# Fitting a helical minibinder to a surface of strands and loops

An exposed sheet poses an awkward chemical problem: its aromatic and aliphatic side chains lie among charged and polar ones, so a binder must cover the greasy patches without stranding the groups that need water or a hydrogen bond. The site considered here, on a MerR-like DNA binding protein from Brevibacillus, has that mixture. Its strands display tryptophan, methionine and valine beside lysines and an aspartate, and the flanking loops add tyrosines and glutamines.

The target sequence, which may be one domain of the protein: MYGWFQQESYYPISAGEGRHYNDYELRRHISRLERHLVEVQEALSACTKKNGALKKDLEVVRQQSPVQTQNDQTYQQPAVDKVNVKCIVATETSVTFEISGKRLTFDRDYYGNYVGEYTPGKVYVAMADYGAGQIYLSMKDDNEIWHTFRYSRIQS

The starting minibinder, 86 residues long: SLKMKENMAFNVYEYLEEMQEKGISVTFKDVEKFLREKYKDYKEKQTQKDLEEFIEFFRDFLKENGIGDGDTVNFNFSEFMHKLRQ

Predicted starting complex, target first:
């Protein structure tokens, strides 16, 4: 893989105008950002642990007043990254989503099929899956049909 | 088709997430029943073939992870999708 994960997925490729810093200063900035990423990841881990503790507390309450028998082991499914995407434009043949401040237009889904039915202004909860330099984004359209869209995290 | 199988996988994930929220444990047999009910009105031969292939693939994936037909389903969804997409 490549090192750092933080902002490089949507790395703005600024044309290098007159603003030029030496490699040392850039590497110091990179290190600070990497430390920030670790801190965010640790905060996420703490939040996940807190959610797990809350689920255990709810389980104890249900044991004291059982309505249905349940199995503890159902909790262990890993969470999937969910991303809110907003439909900006939907035509008969294309859809434009706003994804993390970027607008991307698709005239086919990942498999080459019809993009689906979407309502401009509506927010859809998509499942994100990250591959080598690419992002797979899957969501249900207004007809309850899942569509997957792929875009490159490096550009275009 | 792979798109249809992907649809099936996401529907299974959503079902499992719903059951987890309700505190209801789910086995492979429950997933199979859910899928057969969800796709019962699809009359296309390819869709029914995709359904049977998906069910078998999912069962095999669970077995590879030590989960038998009567066990509570627990698996890494991203790993499953990677294998499904090949």
């Amino acid at each position: 893989m490549y090192g750092w994960f933080q902002q490089e997925s949507y790395y703005p490729i600024s044309a290098g105008e007159g603003r030029h810093y030496n490699d040392y200063e850039l590497r110091r900035h990179i290190s600070r950002l990497e430390r920030h990423l670790v801190e965010v990841q640790e905060a996420l881990s703490a939040c996940t642990k807190k959610n797990g503790a809350l689920k255990k507390d709810l389980e104890v309450v249900r044991q004291q007043s059982p309505v249905q028998t349940q199995n503890d082991q159902t909790y262990q499914q890993p969470a999937v990254d969910k991303v809110n995407v907003k439909c900006i434009v939907a035509t008969e043949t294309s859809v434009t989503f706003e994804i993390s401040g970027k607008r991307l237009t698709f005239d086919r889904d990942y498999y080459g099929n019809y993009v689906g039915e979407y309502t401009p202004g509506k927010v859809y909860v998509a499942m994100a899956d990250y591959g080598a330099g690419q992002i797979y984004l899957s969501m249900k359209d207004d007809n309850e049909i899942w569509h997957t869209f792929r875009y490159s995290r490096i550009q275009s | 088709s792979l798109k249809m199988k992907e649809n099936m996988a996401f529907n299974v994930y959503e079902y499992l997430e719903e059951m987890q929220e309700k505190g209801i444990s789910v086995t492979f047999k429950d997933v199979e029943k859910f899928l057969r009910e969800k796709y019962k009105d699809y009359k296309e031969k390819q869709t029914q073939k995709d359904l049977e292939e998906f069910i078998e693939f999912f069962r095999d994936f669970l077995k590879e992870n030590g989960i038998g037909d009567g066990d509570t389903v627990n698996f890494n969804f991203s790993e499953f999708m990677h294998k499904l997409r090949q």

All structures and binding outcomes here are computed predictions, and none comes from an experiment.

In the starting model, the binder's helix 1 makes most of the contacts. Its L2, K3 and E6 gather around target Y111, its N7, F10 and N11 meet target W146, and its E14 and E17 pair with target K140 and K82. A later binder loop runs alongside target residues 74 to 78, and helix 4 reaches target V80 and D129. Mutations always refer to the binder, and each variant is built on, and compared with, the best design so far.

## Helix 1 against the strands

With F10->W, predicted binding is essentially unchanged. The indole lies against target M127, S138 and W146, as the phenyl ring does, and adds a hydrogen bond to S138. The binder shifts, bringing its E6 to target S138 and its R85 to target Y136. There seems to be room for a larger ring, but the extra contacts bring no clear benefit, and F10 stays.

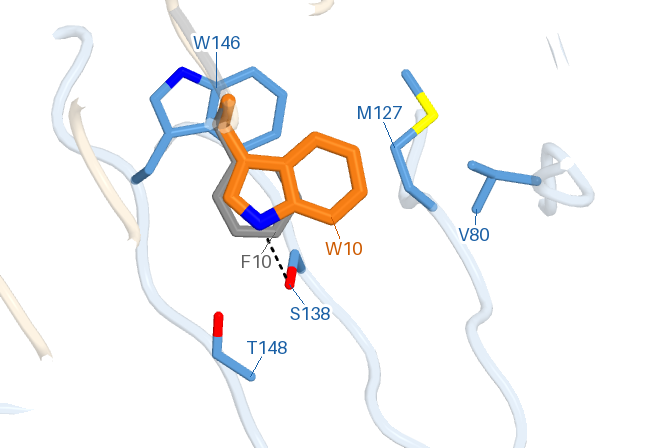
F10->W, with the old side chain in gray, the new one in orange, and target residues including M127, S138 and W146 in blue. These views use one predicted model apiece and draw its polar contacts as dashes; the discussion ignores those that don't recur across predictions.

E14->W is predicted to bind more weakly and is dropped. The glutamate forms a salt bridge with target K140 while resting against target W146. Tryptophan cannot supply that charge and needs much more space. Either could be the cause, but the variant cannot be placed reliably enough to tell.

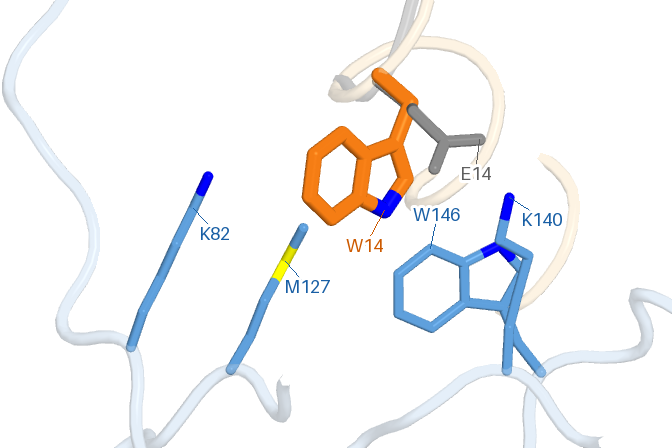
E14->W laid onto the earlier pose, with target K82, M127, K140 and W146.

N7->S + E21->D comes out about level in the prediction, so the starting design stands. Serine still touches target W146 but loses the asparagine's hydrogen bond to its backbone. Neither acid at binder position 21 has a lasting partner on the target. The lost bond looks dispensable here, although the shifted pose may compensate by bringing binder N74 against target Y75.

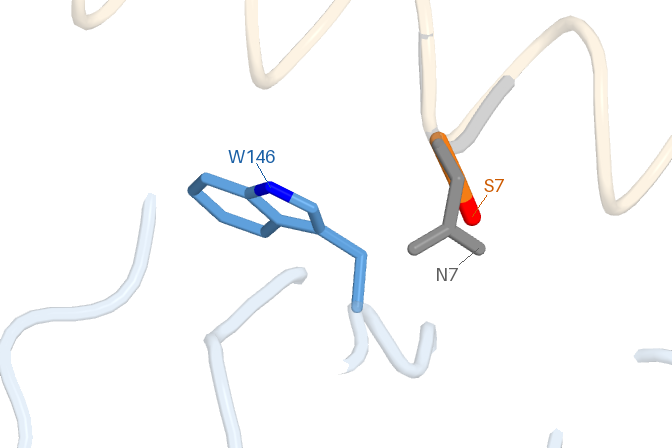
N7->S beside target W146, with the old binder laid onto the new pose.

## Helix 1 from the tyrosine loop to the central patch

K3->H + F10->Y + E17->D is expected to hurt and is not kept. Binder K3 and E17 originally form salt bridges with target D109 and K82. Histidine is mostly neutral, aspartate has less reach than glutamate, and tyrosine brings a hydroxyl toward the largely nonpolar patch at target M127 and W146. Any of these might contribute, and there is no dependable pose to distinguish them.

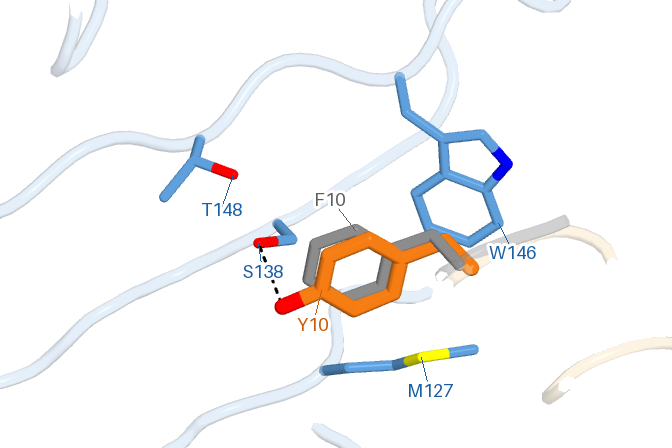
F10->Y with target M127, S138, W146 and T148.

L2->Y + K3->S + E6->S comes out behind the starting design in the prediction. All three original side chains lean on target Y111, and binder E6 also hydrogen-bonds to target Y111 and T148. The new arrangement is uncertain, but the serines are probably too short to preserve that cluster.

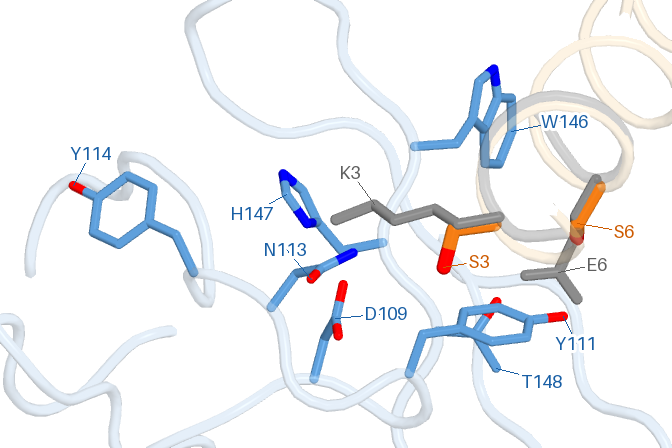
K3->S + E6->S laid onto the earlier pose, near target D109, Y111, N113, H147 and T148.

For E6->W + Y13->K + L16->F, predicted binding is greatly reduced, and the starting design again stays. Binder E6 supplies the hydrogen bonds just described, Y13 covers target Q77, V80 and M127, and binder L16 only grazes Q77. The variant has no trustworthy placement. Losing both a polar anchor and an aromatic cover is a plausible explanation, though the mutations cannot be weighed separately.

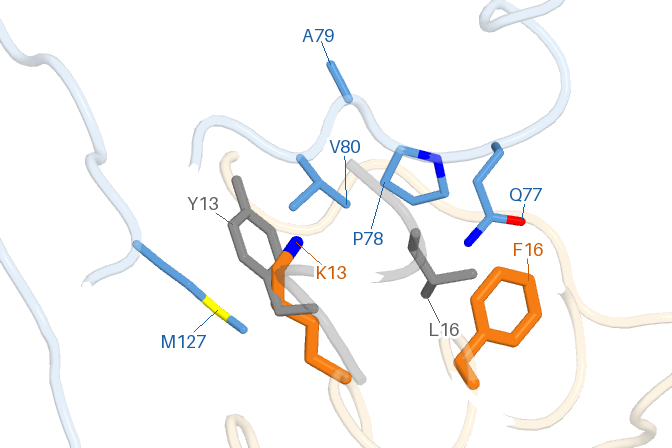
Y13->K + L16->F with target Q77, P78, A79, V80 and M127.

L2->M + F10->L + S25->P is predicted to bind far more tightly and becomes the best design so far. Methionine keeps the contact with target Y111, and leucine keeps those with target M127, S138 and W146. Proline makes no persistent contact where serine brushed target T74.

The binder also resettles: its E6, M81 and R85 now press against target T148, D129 and Y136, respectively. Meanwhile its K3 loses a hydrogen bond to target H147, and its N7 leaves target W146. Leucine may let the helix seat differently, and proline may stiffen its loop, but the gain belongs to the three mutations together.

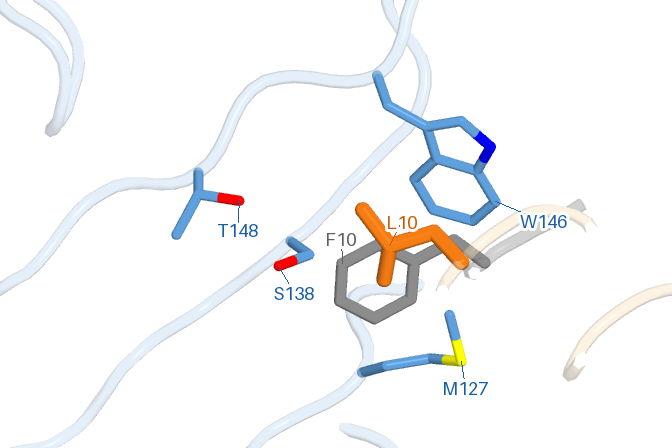
F10->L among target M127, S138, W146 and T148.

K3->Y + L10->F is far inferior by the score and is discarded. Tyrosine stays against target Y111 but gives up the salt bridge to target D109. Binder N7 returns to target W146, while the newly acquired packing on target T148, D129 and Y136 disappears. This reversal suggests that binder position 10 influences the seating, although the change at position 3 could also account for the loss.

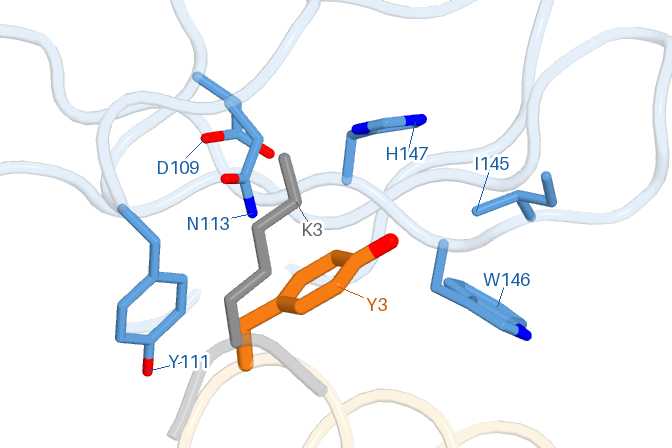
K3->Y with target D109, Y111, N113 and H147.

E17->Q + M81->N falls far behind in the prediction, so neither mutation is retained. The salt bridge to target K82 becomes a hydrogen bond from a neutral amide, and asparagine scarcely reaches target D129, where methionine made contact. Binder L10 also slips off target M127. Weaker charge pairing and poorer helix 4 packing are both reasonable suspects.

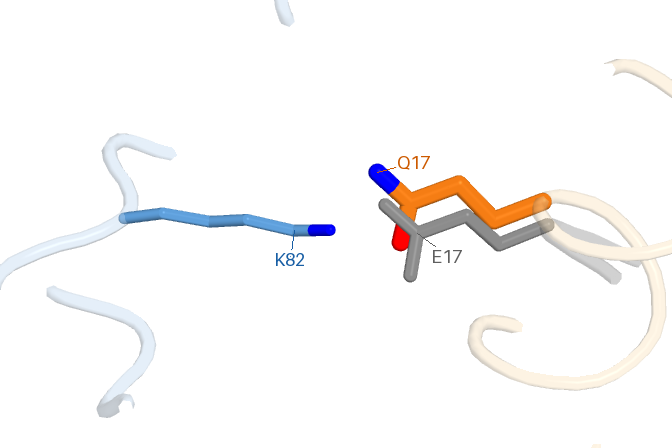
E17->Q beside target K82.

## The flanking loops and helix 4

K3->F + F75->L improves predicted binding, and both mutations carry forward. Phenylalanine at position 3 trades the salt bridge with target D109 for packing across target Y111, N113, I145 and H147, a surface that should suit a flat ring. Binder L75 makes a backbone hydrogen bond to target Q77, where F75 had no stable contact.

In the adjusted pose, binder N7 regains target W146 and binder Y13 bonds to the backbone of target P78, while binder L10 and M81 lose target M127 and D129. Either mutation could drive the gain, but the D109 salt bridge is evidently not essential.

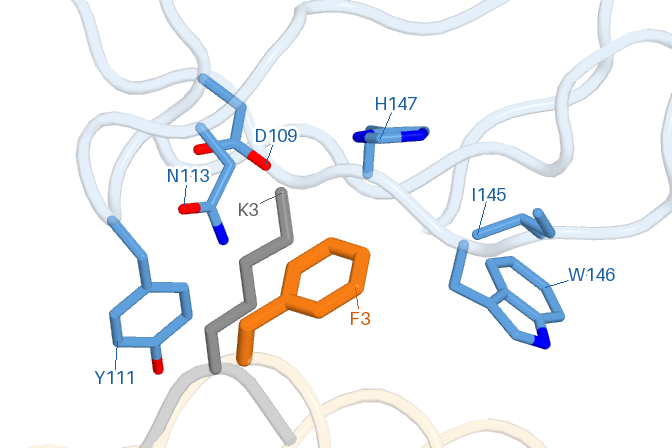
K3->F with target D109, Y111, N113, I145 and H147.

N7->W + L10->V + S78->R is expected to hurt badly and is set aside. Binder N7 and S78 are compact hydrogen-bonding partners for the target's W146 backbone and D129, and much larger replacements may crowd those spots. Valine is shorter than leucine and less comfortable in a helix. With no reliable pose, these remain chemical guesses.

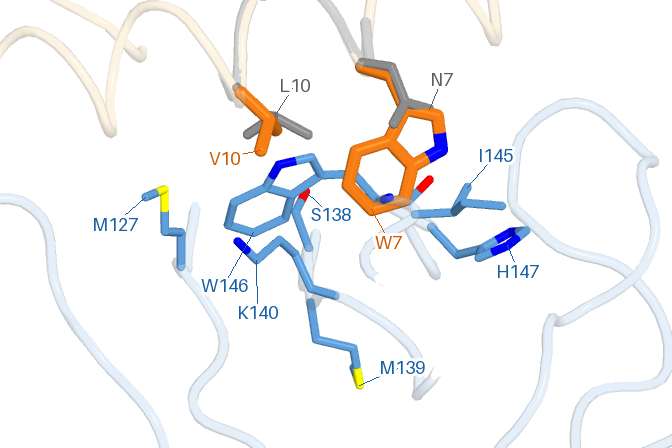
N7->W + L10->V laid onto the earlier pose, near target M127, S138, I145 and W146.

F77->Y comes out ahead in the prediction and is adopted. The ring, on helix 4, covers target V80 and M127 both before and after, and the only added contact is a hydrogen bond from binder N74 to the backbone of target Q76. The hydroxyl may suit the polar border of this patch, but it has no evident partner, so the contacts explain the gain only partly.

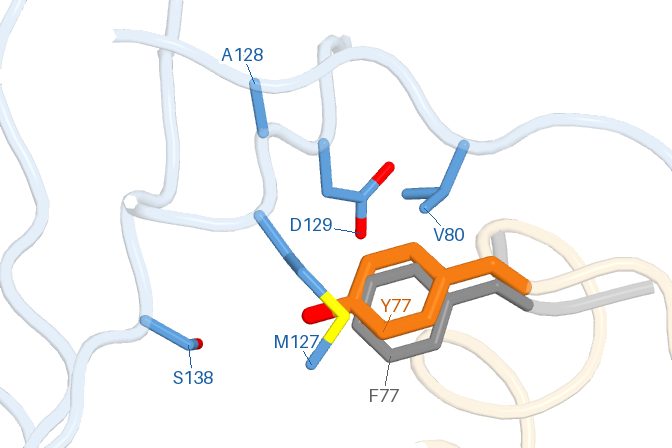
F77->Y with target V80, M127, A128, D129 and S138, the old binder laid onto the new pose.

Predicted binding is reduced by L16->R + Y42->E, and the pair is rejected. Arginine keeps leucine's contact with target Q77 and adds a hydrogen bond, while binder position 42 stays off the interface. Binder L10 and Y77 gain contacts with target M127 and D129, but binder Y13 loses M127 and binder Q20 loses target Q76 and Q77. Arginine may displace useful neighbours, or glutamate may unsettle the binder's own fold.

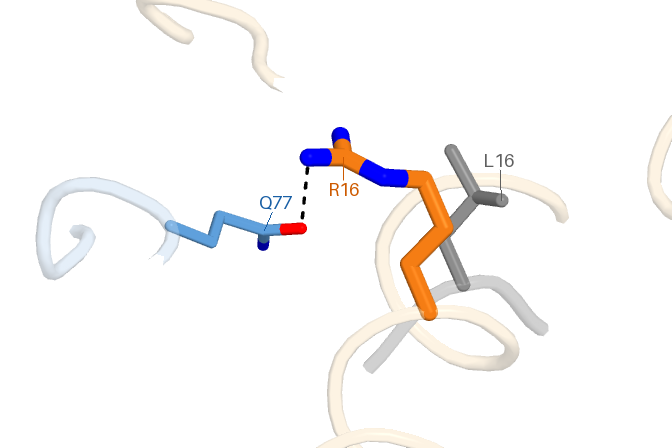
L16->R beside target Q77.

## The binder loops and the rim of the site

N74->T is inferior by the score, so asparagine stays. It hydrogen-bonds to the backbone of target Q76 and rests on target P78, whereas threonine only skims that loop. Farther away, binder F3 loses target N113 and H147, and binder N7 loses its bond to target W146. The reach of the amide appears to help hold the whole binder in register.

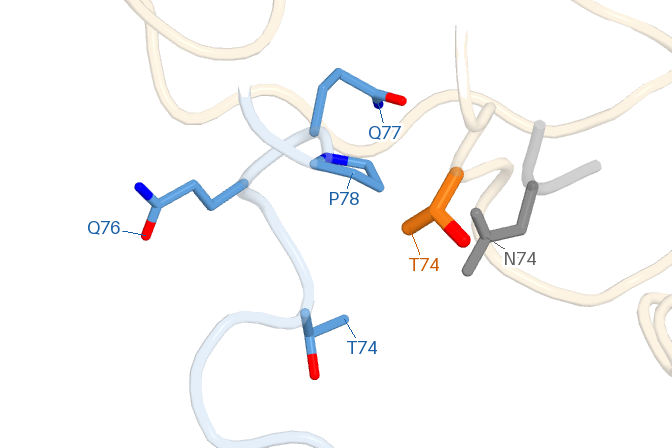
N74->T with target T74, Q76, Q77 and P78.

F3->K + L10->F, which restores two starting residues, is predicted to bind much more weakly and is not carried forward. Lysine touches only target Y111, without recovering its salt bridge. Phenylalanine reaches target M127 as well as S138 and W146, and binder Y77 gains target A79, A128 and D129. However, binder E6 and N7 lose their hydrogen bonds to target T148 and W146. The pair seems to loosen the start of helix 1 at a cost that the new contacts do not repay.

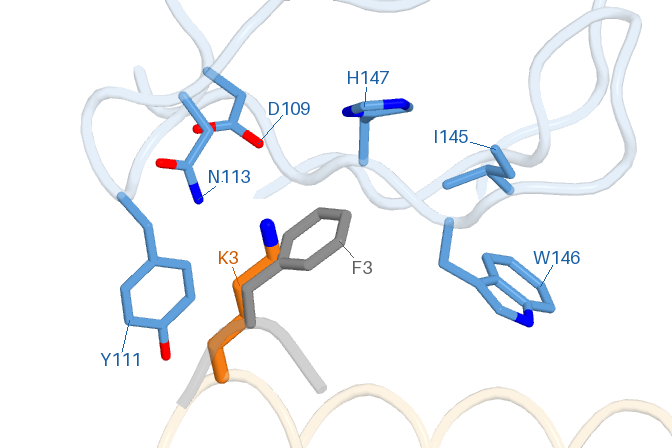
F3->K with target D109, Y111, N113 and H147.

With I24->L, predicted binding is sharply reduced, and isoleucine is retained. It makes only glancing contact with target Y75, leucine makes none that lasts, and binder N74 loses its bond to target Q76. These small changes hardly explain so large an effect. Side-chain branching may matter to the shape of the binder's own loop.

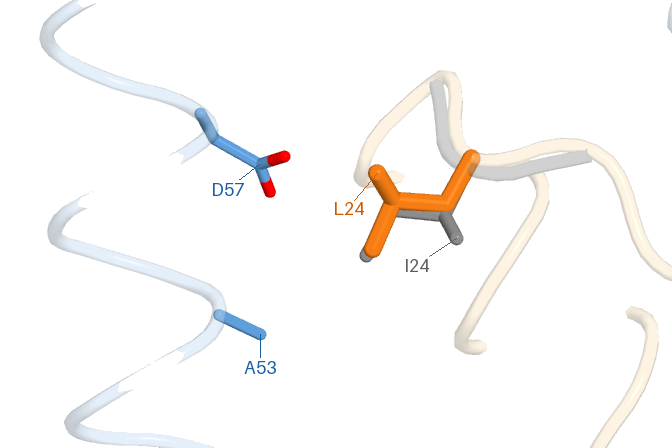
I24->L with target A53 and D57, the old binder laid onto the new pose.

Y42->W + V73->Y + L75->I comes out behind in the prediction and is not adopted. Binder position 42 again has no regular contact with the target. Binder V73 and L75 both hydrogen-bond to target Q77 through their backbones, and both bonds vanish as the pose shifts. The new side chains probably alter how the loop presents its main chain.

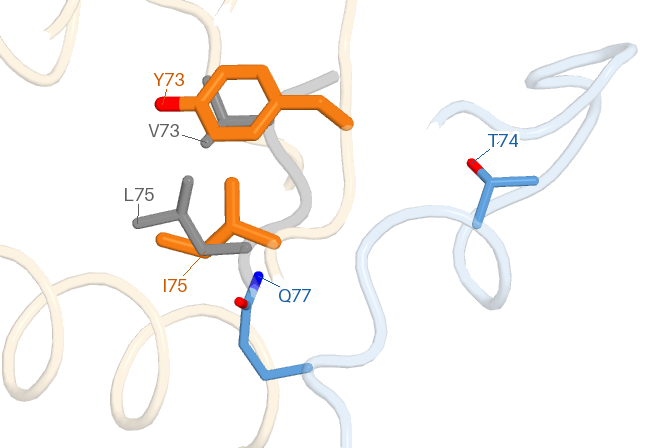
V73->Y + L75->I with target T74 and Q77, the old binder laid onto the new pose.

## The interface as a whole

The best design overall carries L2->M + K3->F + F10->L + S25->P + F75->L + F77->Y and is predicted to bind far more tightly than the start, with a confidently modelled interface.

Its sequence: SMFMKENMALNVYEYLEEMQEKGIPVTFKDVEKFLREKYKDYKEKQTQKDLEEFIEFFRDFLKENGIGDGDTVNLNYSEFMHKLRQ

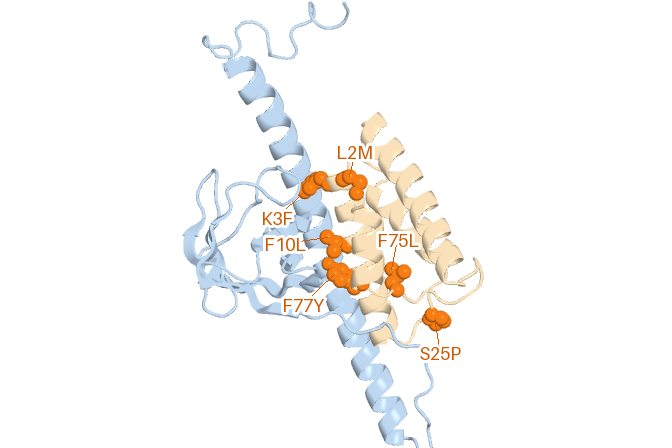
The final complex, with the target in pale blue, the binder in pale orange and the side chains that differ from the start as orange spheres.

The predictions favor a binder whose helix 1 combines nonpolar packing with well-placed polar groups. Binder M2, F3 and E6 surround target Y111, with the glutamate also bonding to target T148. Binder N7, L10 and N11 engage target W146, and binder E14 and E17 supply negative charges for target K140 and K82. Leucine looks preferable to phenylalanine at binder position 10, though that exchange never occurs alone. Over target V80 and M127, the models favor aromatic rings at binder positions 13 and 77, and tyrosine at 77 is the only gain traced to a single mutation.

At the rim, they favor hydrogen bonds to target Q76 and Q77 from the binder's Q20 and N74 amides and the backbone of its residues 73 and 75. Target D129 is met by polar and basic side chains, the binder's S78, H82 and R85.

The clearest things to avoid are tryptophan at binder position 14, threonine at 74 and leucine at 24, each unfavorable alone. The combined mutations also caution against replacing binder E6 or E17, crowding positions 7 and 78, or reshaping the loop at 73 to 75. On this surface, an added contact is no guarantee of better predicted binding, especially when it comes at the expense of others.